User: The target is human lysosomal thioesterase PPT2: SYKPVIVVHGLFDSSYSFRHLLEYINETHPGTVVTVLDLFDGRESLRPLWEQVQGFREAVVPIMAKAPQGVHLICYSQGGLVCRALLSVMDDHNVDSFISLSSPQMGQYGDTDYLKWLFPTSMRSNLYRICYSPWGQEFSICNYWHDPHHDDLYLNASSFLALINGERDHPNATVWRKNFLRVGHLVLIGGPDDGVITPWQSSFFGFYDANETVLEMEEQLVYLRDSFGLKTLLARGAIVRCPMAGISHTAWHSNRTLYETCIEPWLS

The starting binder is an antibody Fv: VH: QVQLVQSGAEVKKPGSSVKVSCKASGGTFSSYAISWVRQAPGQGLEYLGYIIPIFGTAYYNEKFKGRVTITADKSTSTAYMELSSLRSEDTAVYYCARVGYDSYGYEPFDYWGQGTMVTVSS VL: DVVMTQSPLSLPVTLGQPASISCRSSQSLVYSDGNTYLYWFQQRPGQSPRRLIYKVSNRDSGVPDRFSGSGSGTDFTLKISRVEAEDVGVYYCMQGTHWPYTFGQGTKLEIK

Structure prediction before any mutation:
């Protein structure tokens, strides 16, 4: 029998979006219990990420309790950030595979939905003015907005991403790192044709420097300092990188080749 | 420069609804917050909620639980506040106000609308 | 909700004399970014409120330098060094750190 799978959706999303992923899992891993969490759907996905983490924590506890052998997480887009924080705050999680499906793990500096955010003027150069304020931090997008041209504001104002990345001091940082390191595998999925995650390398813990040059995971200060355990996980051989070209942001959970290549091998 | 122009005064019966508009000109409407604040006759200011139009959703003071709806129409640069199940104690001047920015970032209430008197009487 | 308490609620002042208005919050107004989101507004009779001071001590553009703000944590003060006739109105403090954002009761400044 296979470990249960818990699925966490992204911004402006709902459980219906994963119907094809459910079909693929049923075909390759028959009998697997899959739970797509139906929390913070649609516009509720704009609520503060810490609030979402608390709600998802309450939902996963009984599932994990019924599966002492472990569970897998598949977390899409914004949901990957919810899941990473969840793994940090839960000292009793039993997650084997954490599958991060095109998630802005080092932040976002571009359109979160390229179809909905098309404006005559550049939005990304102005969003820092909203996001790095108490009013803006009440919205999930601002919790992981990372303007490389206003890094001081990000470091001071981010109520979520700068904290879970260990970029700003927090009394729980050591405990969060310990908890996160209990994961069996970290599977990073994304690609250059995503069109929404900006830079797309954020899905692999890469991000822009001040000149908008992408620094890869191993060049990031949070990796080098091992702030939340990335260097440790890489040294254990626990990080799997699965880039795939030709997949748009809304297609990651409905592409069979992507599933078979990047997801299926990790659903033991 | 930045100007917030509100809809005219309204007289309503208890149990009905009112929808007040706030049209912004000057500046970039979608990237700053629009707040709604009211002032009952002879009383102080009370925060109802705010919207950041680019996100298309609003935060509400729990005091008005389920009675307030705040929306924005980016195409017309207009924010709306609708208050339902009106009571006599909802008689007040309703203001919209911009949460704008300066060289330090995002700062509240740099521009206010002229106010909309809503009178609830039988 | 954070309670903002102003003192005094009524402040009669002789022209040319100083005035001081106190505002206390039930919780610290220091946000995670180190800023303190405490604001002062003036509402002259028959007018919309006008912002005077943002983030404790920063005077808004066009506000005379006789107005000053100070304080930290939970205790804040608005001072007018020399009250003028045009200063008549109601003064409100507001906190923008903790949702829902809340105002003080107001202090009515009057000329004796």
């Amino acid at each position: 029998s296979y470990k249960p799978v818990i699925v966490v959706h992204g911004l402006f999303d709902s459980s219906y979006s994963f119907r094809h992923l459910l079909e693929y899992i049923n075909e390759t891993h028959p009998g697997t219990v899959v739970t797509v969490l139906d929390l913070f759907d649609g516009r509720e996905s704009l609520r503060p990420l810490w609030e979402q983490v608390q709600g998802f924590r309450e939902a996963v506890v009984p599932i994990m309790a019924k599966a002492p052998q472990g569970v897998h997480l598949i977390c899409y887009s914004q949901g990957g950030l919810v899941c990473r924080a969840l793994l940090s705050v839960m000292d009793d999680h039993n997650v084997d595979s954490f599958i991060s499906l095109s998630s802005p793990q080092m932040g976002q500096y571009g359109d979160t939905d390229y179809l909905k955010w098309l404006f005559p003027t550049s939005m990304r150069s102005n969003l820092y003015r909203i996001c790095y304020s108490p009013w803006g931090q009440e919205f999930s997008i601002c919790n992981y907005w990372h303007d490389p041209h206003h890094d001081d504001l990000y470091l001071n104002a981010s109520s979520f991403l700068a904290l879970i990345n260990g970029e700003r001091d927090h009394p729980n940082a050591t405990v969060w790192r310990k908890n996160f390191l209990r994961v069996g595998h970290l599977v990073l999925i994304g690609g250059p044709d995503d069109g929404v995650i900006t830079p797309w390398q954020s899905s692999f813990f890469g991000f822009y420097d001040a000149n908008e040059t992408v620094l890869e995971m191993e060049e990031q200060l949070v990796y080098l300092r091992d702030s939340f355990g990335l260097k440790t996980l890489l040294a254990r051989g626990a990080i799997v990188r699965c880039p795939m070209a030709g997949i748009s942001h809304t297609a990651w959970h409905s592409n069979r080749t992507l599933y078979e290549t990047c997801i299926e091998p990790w659903l033991s | 420069q930045v100007q917030l122009v509100q809809s005219g005064a309204e007289v309503k019966k208890p149990g009905s609804s009112v929808k007040v508009s706030c049209k912004a000109s000057g500046g970039t409407f979608s990237s700053y917050a629009i707040s709604w604040v009211r002032q009952a006759p002879g009383q102080g200011l009370e925060y109802l909620g705010y919207i950041i139009p680019i996100f298309g959703t609003a935060y509400y003071n729990e005091k008005f639980k389920g009675r307030v709806t705040i929306t924005a129409d980016k195409s017309t640069s207009t924010a709306y506040m609708e208050l339902s199940s009106l009571r006599s104690e909802d008689t007040a001047v309703y203001y919209c106000a911009r949460v704008g920015y300066d060289s330090y970032g995002y700062e509240p209430f740099d521009y206010w609308g002229q106010g909309t008197m809503v009178t609830v009487s039988s | 909700d954070v309670v903002m308490t102003q003192s005094p609620l009524s402040l009669p002042v002789t022209l040319g004399q100083p005035a001081s208005i106190s505002c206390r919050s039930s919780q610290s107004l220091v946000y995670s970014d180190g800023n303190t989101y405490l604001y002062w507004f003036q509402q002259r009779p028959g007018q919309s409120p006008r912002r005077l001071i943002y983030k404790v001590s920063n005077r808004d553009s066009g506000v005379p330098d006789r107005f000053s703000g100070s304080g930290s944590g939970t205790d804040f003060t608005l001072k007018i060094s020399r009250v003028e006739a045009e200063d008549v109105g109601v003064y409100y403090c507001m906190q923008g750190t903790h949702w829902p954002y809340t105002f003080g009761q107001g202090t009515k400044l009057e000329i004796k």

Where do they meet?

Advisor: On a largely helical patch. Target Trp135 lies against heavy-chain Tyr50, Val99, Tyr106 and Pro108 and light-chain Tyr101. CDR-H2 covers target Phe139 and its hydrophobic neighbours, while CDR-L1 reaches target Pro134 and Asn156. Numbering is sequential along each chain. All structures and binding outcomes here are computed, not measured.

User: The first step makes heavy-chain Ser30→Ile in CDR-H1 and Tyr106→Phe in CDR-H3. The serine grazes target Phe119, and the tyrosine rests on target Arg129, Ser133 and Trp135. Is affinity likely to rise or fall?

Advisor: Likely neither; predicted affinity holds, and the starting design remains the parent sequence. The antibody docks differently, with Ile30 against target Arg43 and Phe106 among target Phe12, Tyr114, Trp117 and Leu118, so this says little about either change in the original pose.

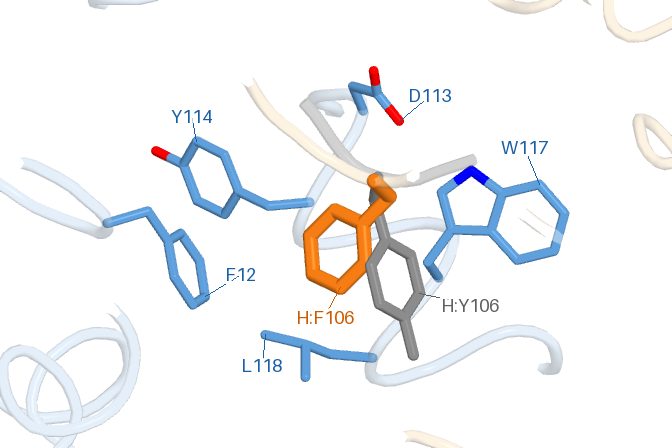
Heavy-chain Tyr106→Phe near target Phe12, Tyr114, Trp117 and Leu118, with the old binder overlaid on the new pose, the old side chain gray, the new orange and target residues blue. Each close-up shows one of several predicted models, with close polar atoms joined by dashes; the text goes by what most predictions agree on, which may be fewer bonds.

User: Next come heavy-chain Tyr50→Phe and Ile54→Trp in CDR-H2. Tyr50 hydrogen-bonds to the backbone of target Trp135 and contacts Trp135 and Phe139; the isoleucine touches target Phe119 and Met123. Is this predicted to improve on the parent sequence?

Advisor: No, it is a large setback and is discarded. No reliable pose emerges. Phenylalanine lacks the hydrogen-bonding hydroxyl, and tryptophan may be too bulky, so either could be responsible.

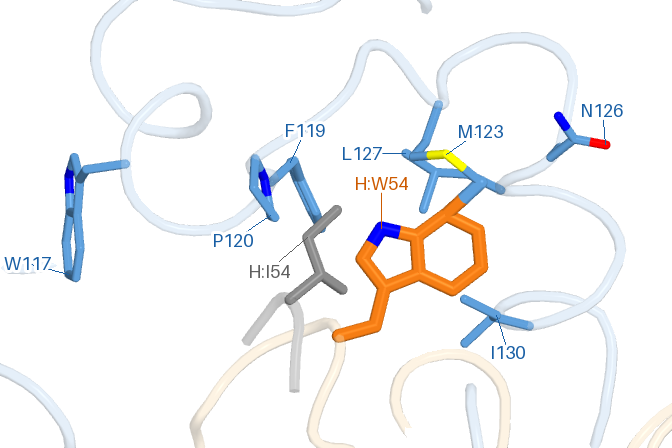
Heavy-chain Ile54→Trp near target Phe119, Met123, Leu127 and Ile130.

User: Do heavy-chain Ala33→Val in CDR-H1 and Tyr59→Asn in CDR-H2 raise, lower or preserve binding? Ala33 has no stable contact, while Tyr59 lies against target Glu138 and Phe139 and hydrogen-bonds to the Glu138 backbone.

Advisor: They raise predicted binding, and both are kept. Val33 reaches target Trp135, while Asn59 only brushes the tyrosine's former partners. Heavy-chain Phe55 gains target Leu127 but loses its backbone hydrogen bond to target Arg43. Repacking may explain the gain, though neither change is isolated.

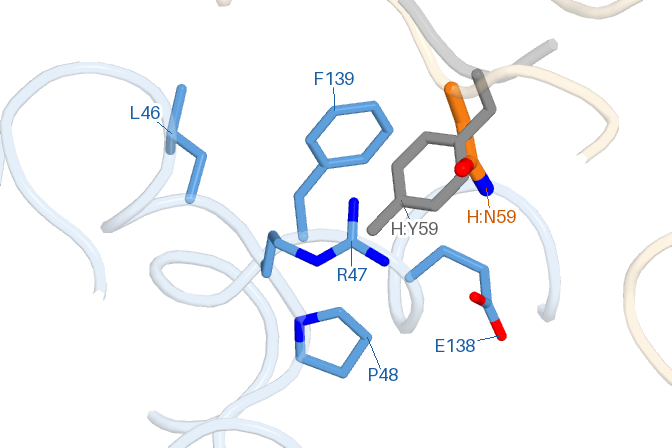
Heavy-chain Tyr59→Asn near target Arg47, Glu138 and Phe139.

User: How do heavy-chain Val33→Tyr and light-chain Tyr31→Thr affect recognition? The valine touches target Trp135, and Tyr31, in CDR-L1, touches target Pro134.

Advisor: Predicted recognition suffers greatly, so the parent sequence stays. The pose is too uncertain to read. Tyrosine may overcrowd target Trp135, or threonine may be too small to cover the proline as a ring does.

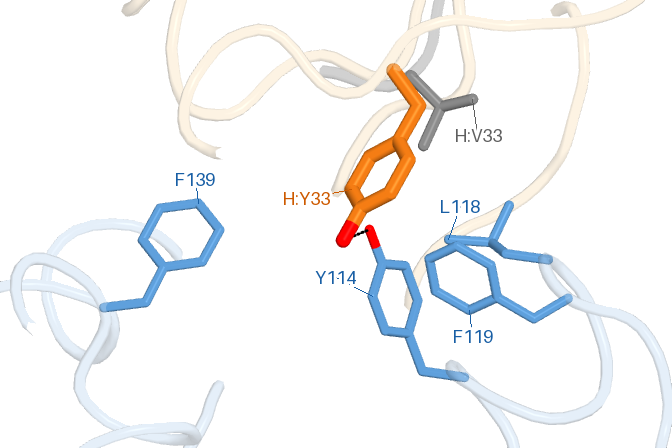
Heavy-chain Val33→Tyr near target Tyr114, Leu118, Phe119 and Phe139, with the old binder overlaid on the new pose.

User: Could heavy-chain Ala58→Tyr in CDR-H2 and Val99→Met in CDR-H3 boost binding? Ala58 skims target Phe139, and Val99 sits against target Trp135.

Advisor: No, binding is predicted to drop sharply, and neither is kept. The antibody cannot be placed with confidence. Both side chains grow, so crowding is plausible, but no contacts confirm it.

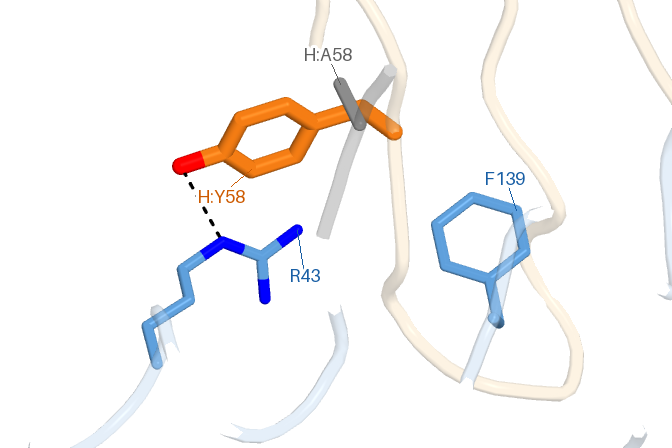
Heavy-chain Ala58→Tyr near target Arg43 and Phe139.

User: Heavy-chain Val33→Ala shortens a side chain touching target Trp135, and heavy-chain Gly100→Ser alters a CDR-H3 position without lasting contacts. Is affinity likely gained or lost?

Advisor: A slight gain is predicted, and both enter the parent sequence. Neither new residue steadily touches the target. Light-chain Ser32 gains a hydrogen bond to the backbone of target Asn156, while heavy-chain Tyr47 loses one to target Trp135. Any benefit seems indirect.

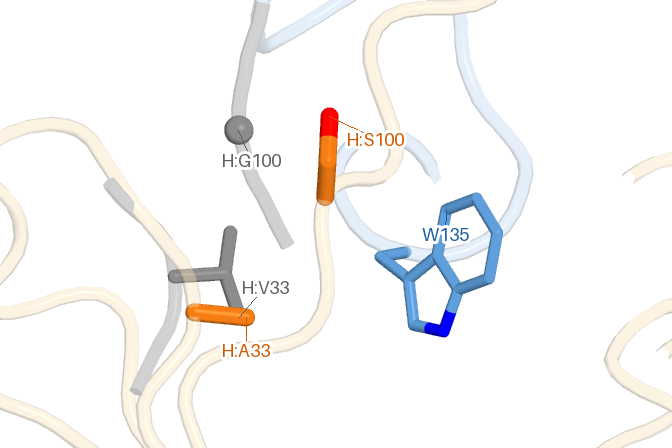
Heavy-chain Val33→Ala and Gly100→Ser with target Trp135.

User: Are heavy-chain Ser31→His and Ser100→Gly an improvement? Ser31, in CDR-H1, just reaches target Met123 and Ile130; Ser100 has no regular partner on the target.

Advisor: Yes, a predicted improvement, and both carry forward. His31 settles against target Met123. Heavy-chain Tyr106 and Pro108 gain contact with target Ile130 and Trp135, respectively. Histidine may cover the hydrophobic surface better than serine, though the restored glycine could also help the loop settle.

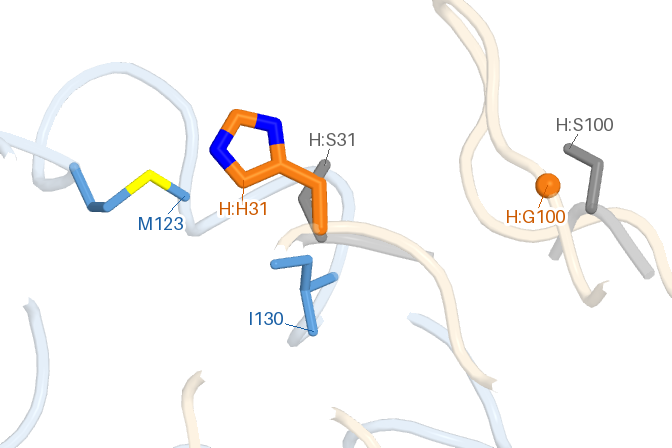
Heavy-chain Ser31→His and Ser100→Gly with target Met123 and Ile130.

User: Now take heavy-chain Tyr106→Leu and light-chain Ser32→Trp. Tyr106 contacts target Ile130, Ser133 and Trp135; Ser32, in CDR-L1, hydrogen-bonds to target Asn156. Is binding raised, lowered or preserved?

Advisor: Modelled binding is greatly lowered, and the pair is dropped. Leu106 keeps the same partners. Trp32 spreads across target Asn156 to Ser159 and Arg168, but the serine's hydrogen bond disappears. So do backbone bonds from light-chain Asp33 to target Asn156 and heavy-chain Gly56 to target Arg43. The added bulk may disturb this polar fit, though the leucine could also contribute.

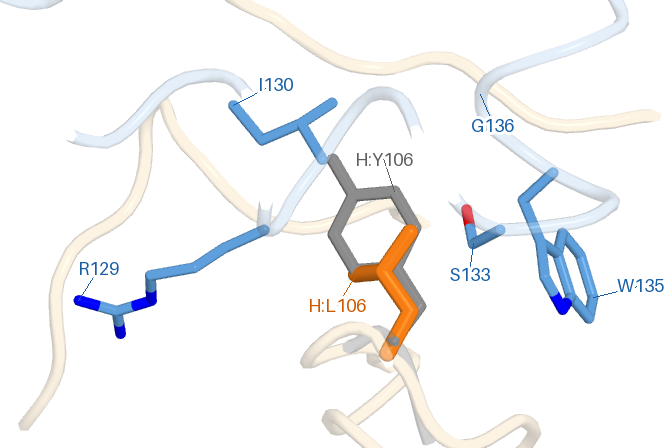
Heavy-chain Tyr106→Leu near target Ile130, Ser133 and Trp135.

User: What happens to recognition with heavy-chain Asn59→Arg and Tyr104→Thr? Asn59 now hydrogen-bonds to target Arg47 and Glu138, while Tyr104, in CDR-H3, makes no consistent contact.

Advisor: Predicted recognition looks essentially the same, so the parent sequence stands. Arg59 forms salt bridges with target Glu51 and Glu138, and Thr104 hydrogen-bonds to target Arg129. Repulsion from target Arg47 and lost packing elsewhere, including heavy-chain Val99 against target Trp135, may offset those gains.

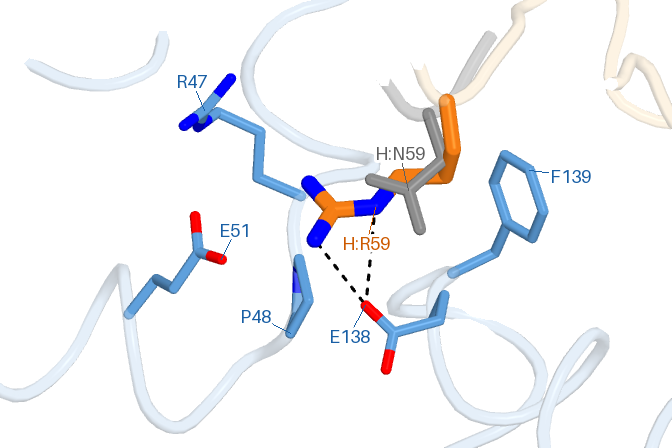
Heavy-chain Asn59→Arg near target Arg47, Glu51 and Glu138.

User: Could heavy-chain His31→Met and Asn59→Arg, with light-chain Tyr101→Phe in CDR-L3, boost binding? His31 touches target Met123, Asn59 bonds to target Arg47 and Glu138, and Tyr101 hydrogen-bonds to the backbone of target Pro134 and Trp135.

Advisor: Yes, a boost is predicted, and all three are kept. Met31 lies across target Met123, Asn126 and Ile130. Arg59 again bridges the two target glutamates, and Phe101 rests against target Pro134 and Trp135 without the hydrogen bonds. Hydrophobic coverage and charge pairing may work together; arginine brings no net gain in the previous step, so it cannot be singled out.

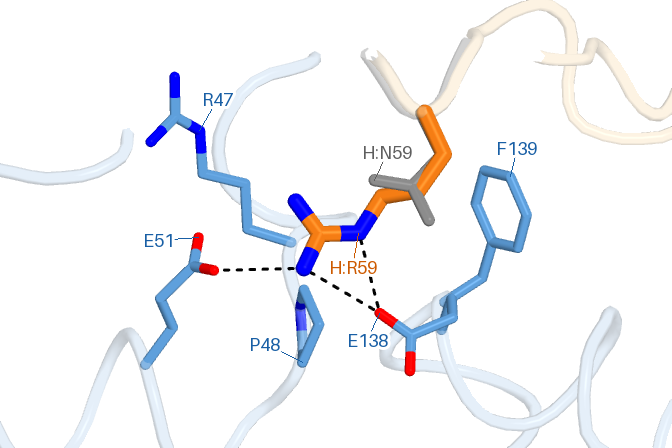
Heavy-chain Asn59→Arg near target Pro48, Glu51 and Glu138.

User: This step combines heavy-chain Met31→Asp, Val99→Gly, Gly100→Ser and Tyr104→Thr with light-chain His98→Arg in CDR-L3. Met31 covers target Met123, Asn126 and Ile130, Val99 touches target Trp135, and the others lack stable contacts. Is a gain or loss of affinity likely?

Advisor: A gain is expected, and all five join the parent sequence. Asp31 still touches target Met123 and forms a salt bridge with target Arg129. The other four make no steady contact, but heavy-chain framework Tyr47 regains its hydrogen bond to target Trp135. Either the charge pair or a reshaped CDR-H3 might help.

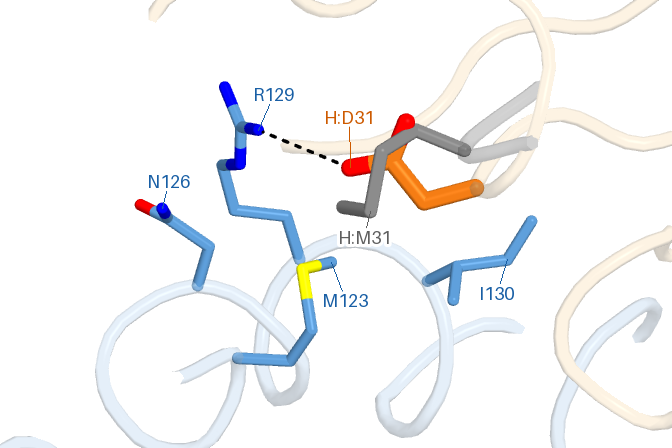
Heavy-chain Met31→Asp near target Met123 and Arg129.

User: Do heavy-chain Pro108→Ala and light-chain Arg98→Lys improve on that? The CDR-H3 proline leans on target Trp135; the arginine does not engage the target.

Advisor: No, the prediction is roughly equal, and neither is adopted. Ala108 still touches target Trp135 and Lys98 remains unengaged, suggesting that the proline ring is dispensable.

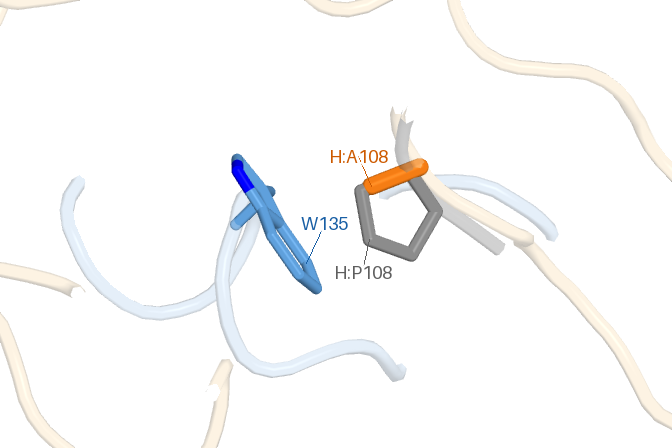
Heavy-chain Pro108→Ala beside target Trp135.

User: Do heavy-chain Gly56→Asp in CDR-H2 and light-chain Gly96→Pro in CDR-L3 raise, lower or preserve binding? The Gly56 backbone hydrogen-bonds to target Arg43, and Gly96 grazes target Pro134 and Trp135.

Advisor: They lower predicted binding and are discarded. Asp56 keeps the bond and adds a salt bridge to target Arg43, while Pro96 contacts target Trp135 and makes a backbone hydrogen bond with it. However, heavy-chain Asp31 loses its salt bridge and heavy-chain Tyr47 its hydrogen bond. Replacing flexible glycines may strain the loops enough to outweigh the local gains.

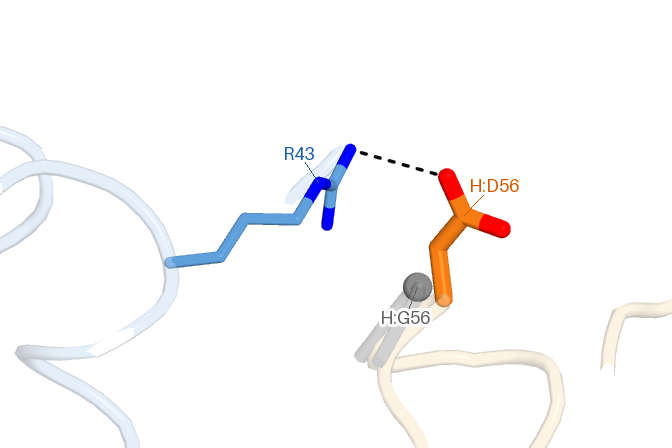
Heavy-chain Gly56→Asp beside target Arg43.

User: How does recognition respond to heavy-chain Asp31→Met with light-chain Arg98→Lys? Asp31 touches target Met123 and pairs with target Arg129; Arg98 has no steady target partner.

Advisor: It looks essentially unchanged in the predictions, so the parent sequence stays. Met31 contacts target Met123, Asn126 and Leu127, and Lys98 adds no contact. Packing apparently substitutes for the salt bridge, which suggests that aspartate alone does not explain the earlier five-change gain.

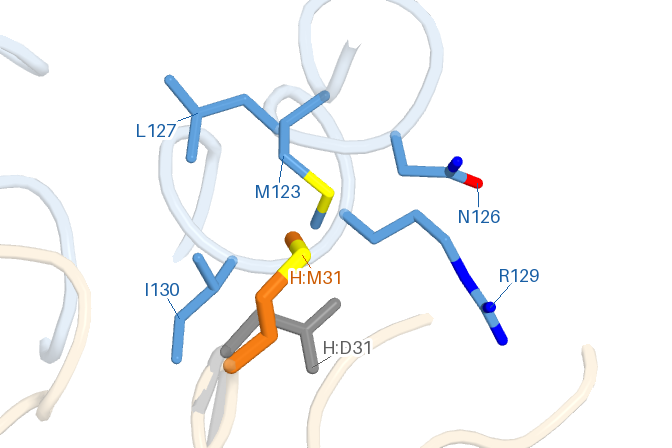
Heavy-chain Asp31→Met near target Met123, Asn126, Leu127 and Arg129.

User: Could heavy-chain Ser30→Phe with light-chain Arg98→Lys boost binding? Neither current residue consistently touches the target.

Advisor: No, predicted binding stays level, and neither is retained. Phe30 reaches target Phe119, while Lys98 again makes no stable contact. The aromatic contact may be too peripheral to matter.

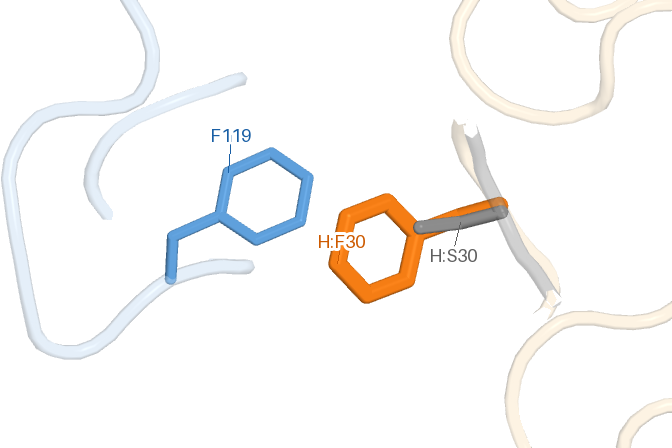
Heavy-chain Ser30→Phe beside target Phe119.

User: Which design is best overall?

Advisor: The one from the five-change step: VH: QVQLVQSGAEVKKPGSSVKVSCKASGGTFSDYAISWVRQAPGQGLEYLGYIIPIFGTARYNEKFKGRVTITADKSTSTAYMELSSLRSEDTAVYYCARGSYDSTGYEPFDYWGQGTMVTVSS VL: DVVMTQSPLSLPVTLGQPASISCRSSQSLVYSDGNTYLYWFQQRPGQSPRRLIYKVSNRDSGVPDRFSGSGSGTDFTLKISRVEAEDVGVYYCMQGTRWPFTFGQGTKLEIK

It differs from the start by heavy-chain Ser31→Asp, Tyr59→Arg, Val99→Gly, Gly100→Ser and Tyr104→Thr, and light-chain His98→Arg and Tyr101→Phe. It is predicted to bind far better, with a confidently modelled interface.

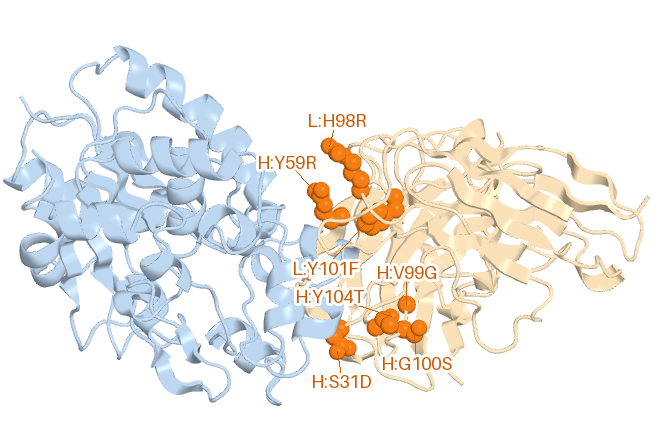
The whole final complex, with the target pale blue, the binder pale orange and side chains that differ from the start as orange spheres.

User: What does this target want from a binder?

Advisor: The predictions favor an aromatic enclosure around target Pro134 and Trp135, supplied by heavy-chain Tyr47, Tyr50 and Tyr106 and light-chain Tyr31, Tyr37, Tyr39 and Phe101, with small residues at heavy-chain 33, 99 and 108. Hydrophobic heavy-chain Ile52, Ile54 and Phe55 cover the patch around target Met123, Ile130 and Phe139.

At the edges, the favored design pairs heavy-chain Arg59 with target Glu51 and Glu138, accepts aspartate or methionine at heavy-chain 31, and hydrogen-bonds light-chain Ser32 and Asp33 to the backbone of target Asn156.

The predictions argue against extra bulk at heavy-chain 33, 54, 58 and 99 or light-chain 32, against trimming heavy-chain Tyr50 or light-chain Tyr31, against leucine at heavy-chain 106, and against replacing heavy-chain Gly56 or light-chain Gly96. Each warning comes from paired changes, so individual blame is uncertain. Any new contact has to be weighed against what the rest of the interface gives up.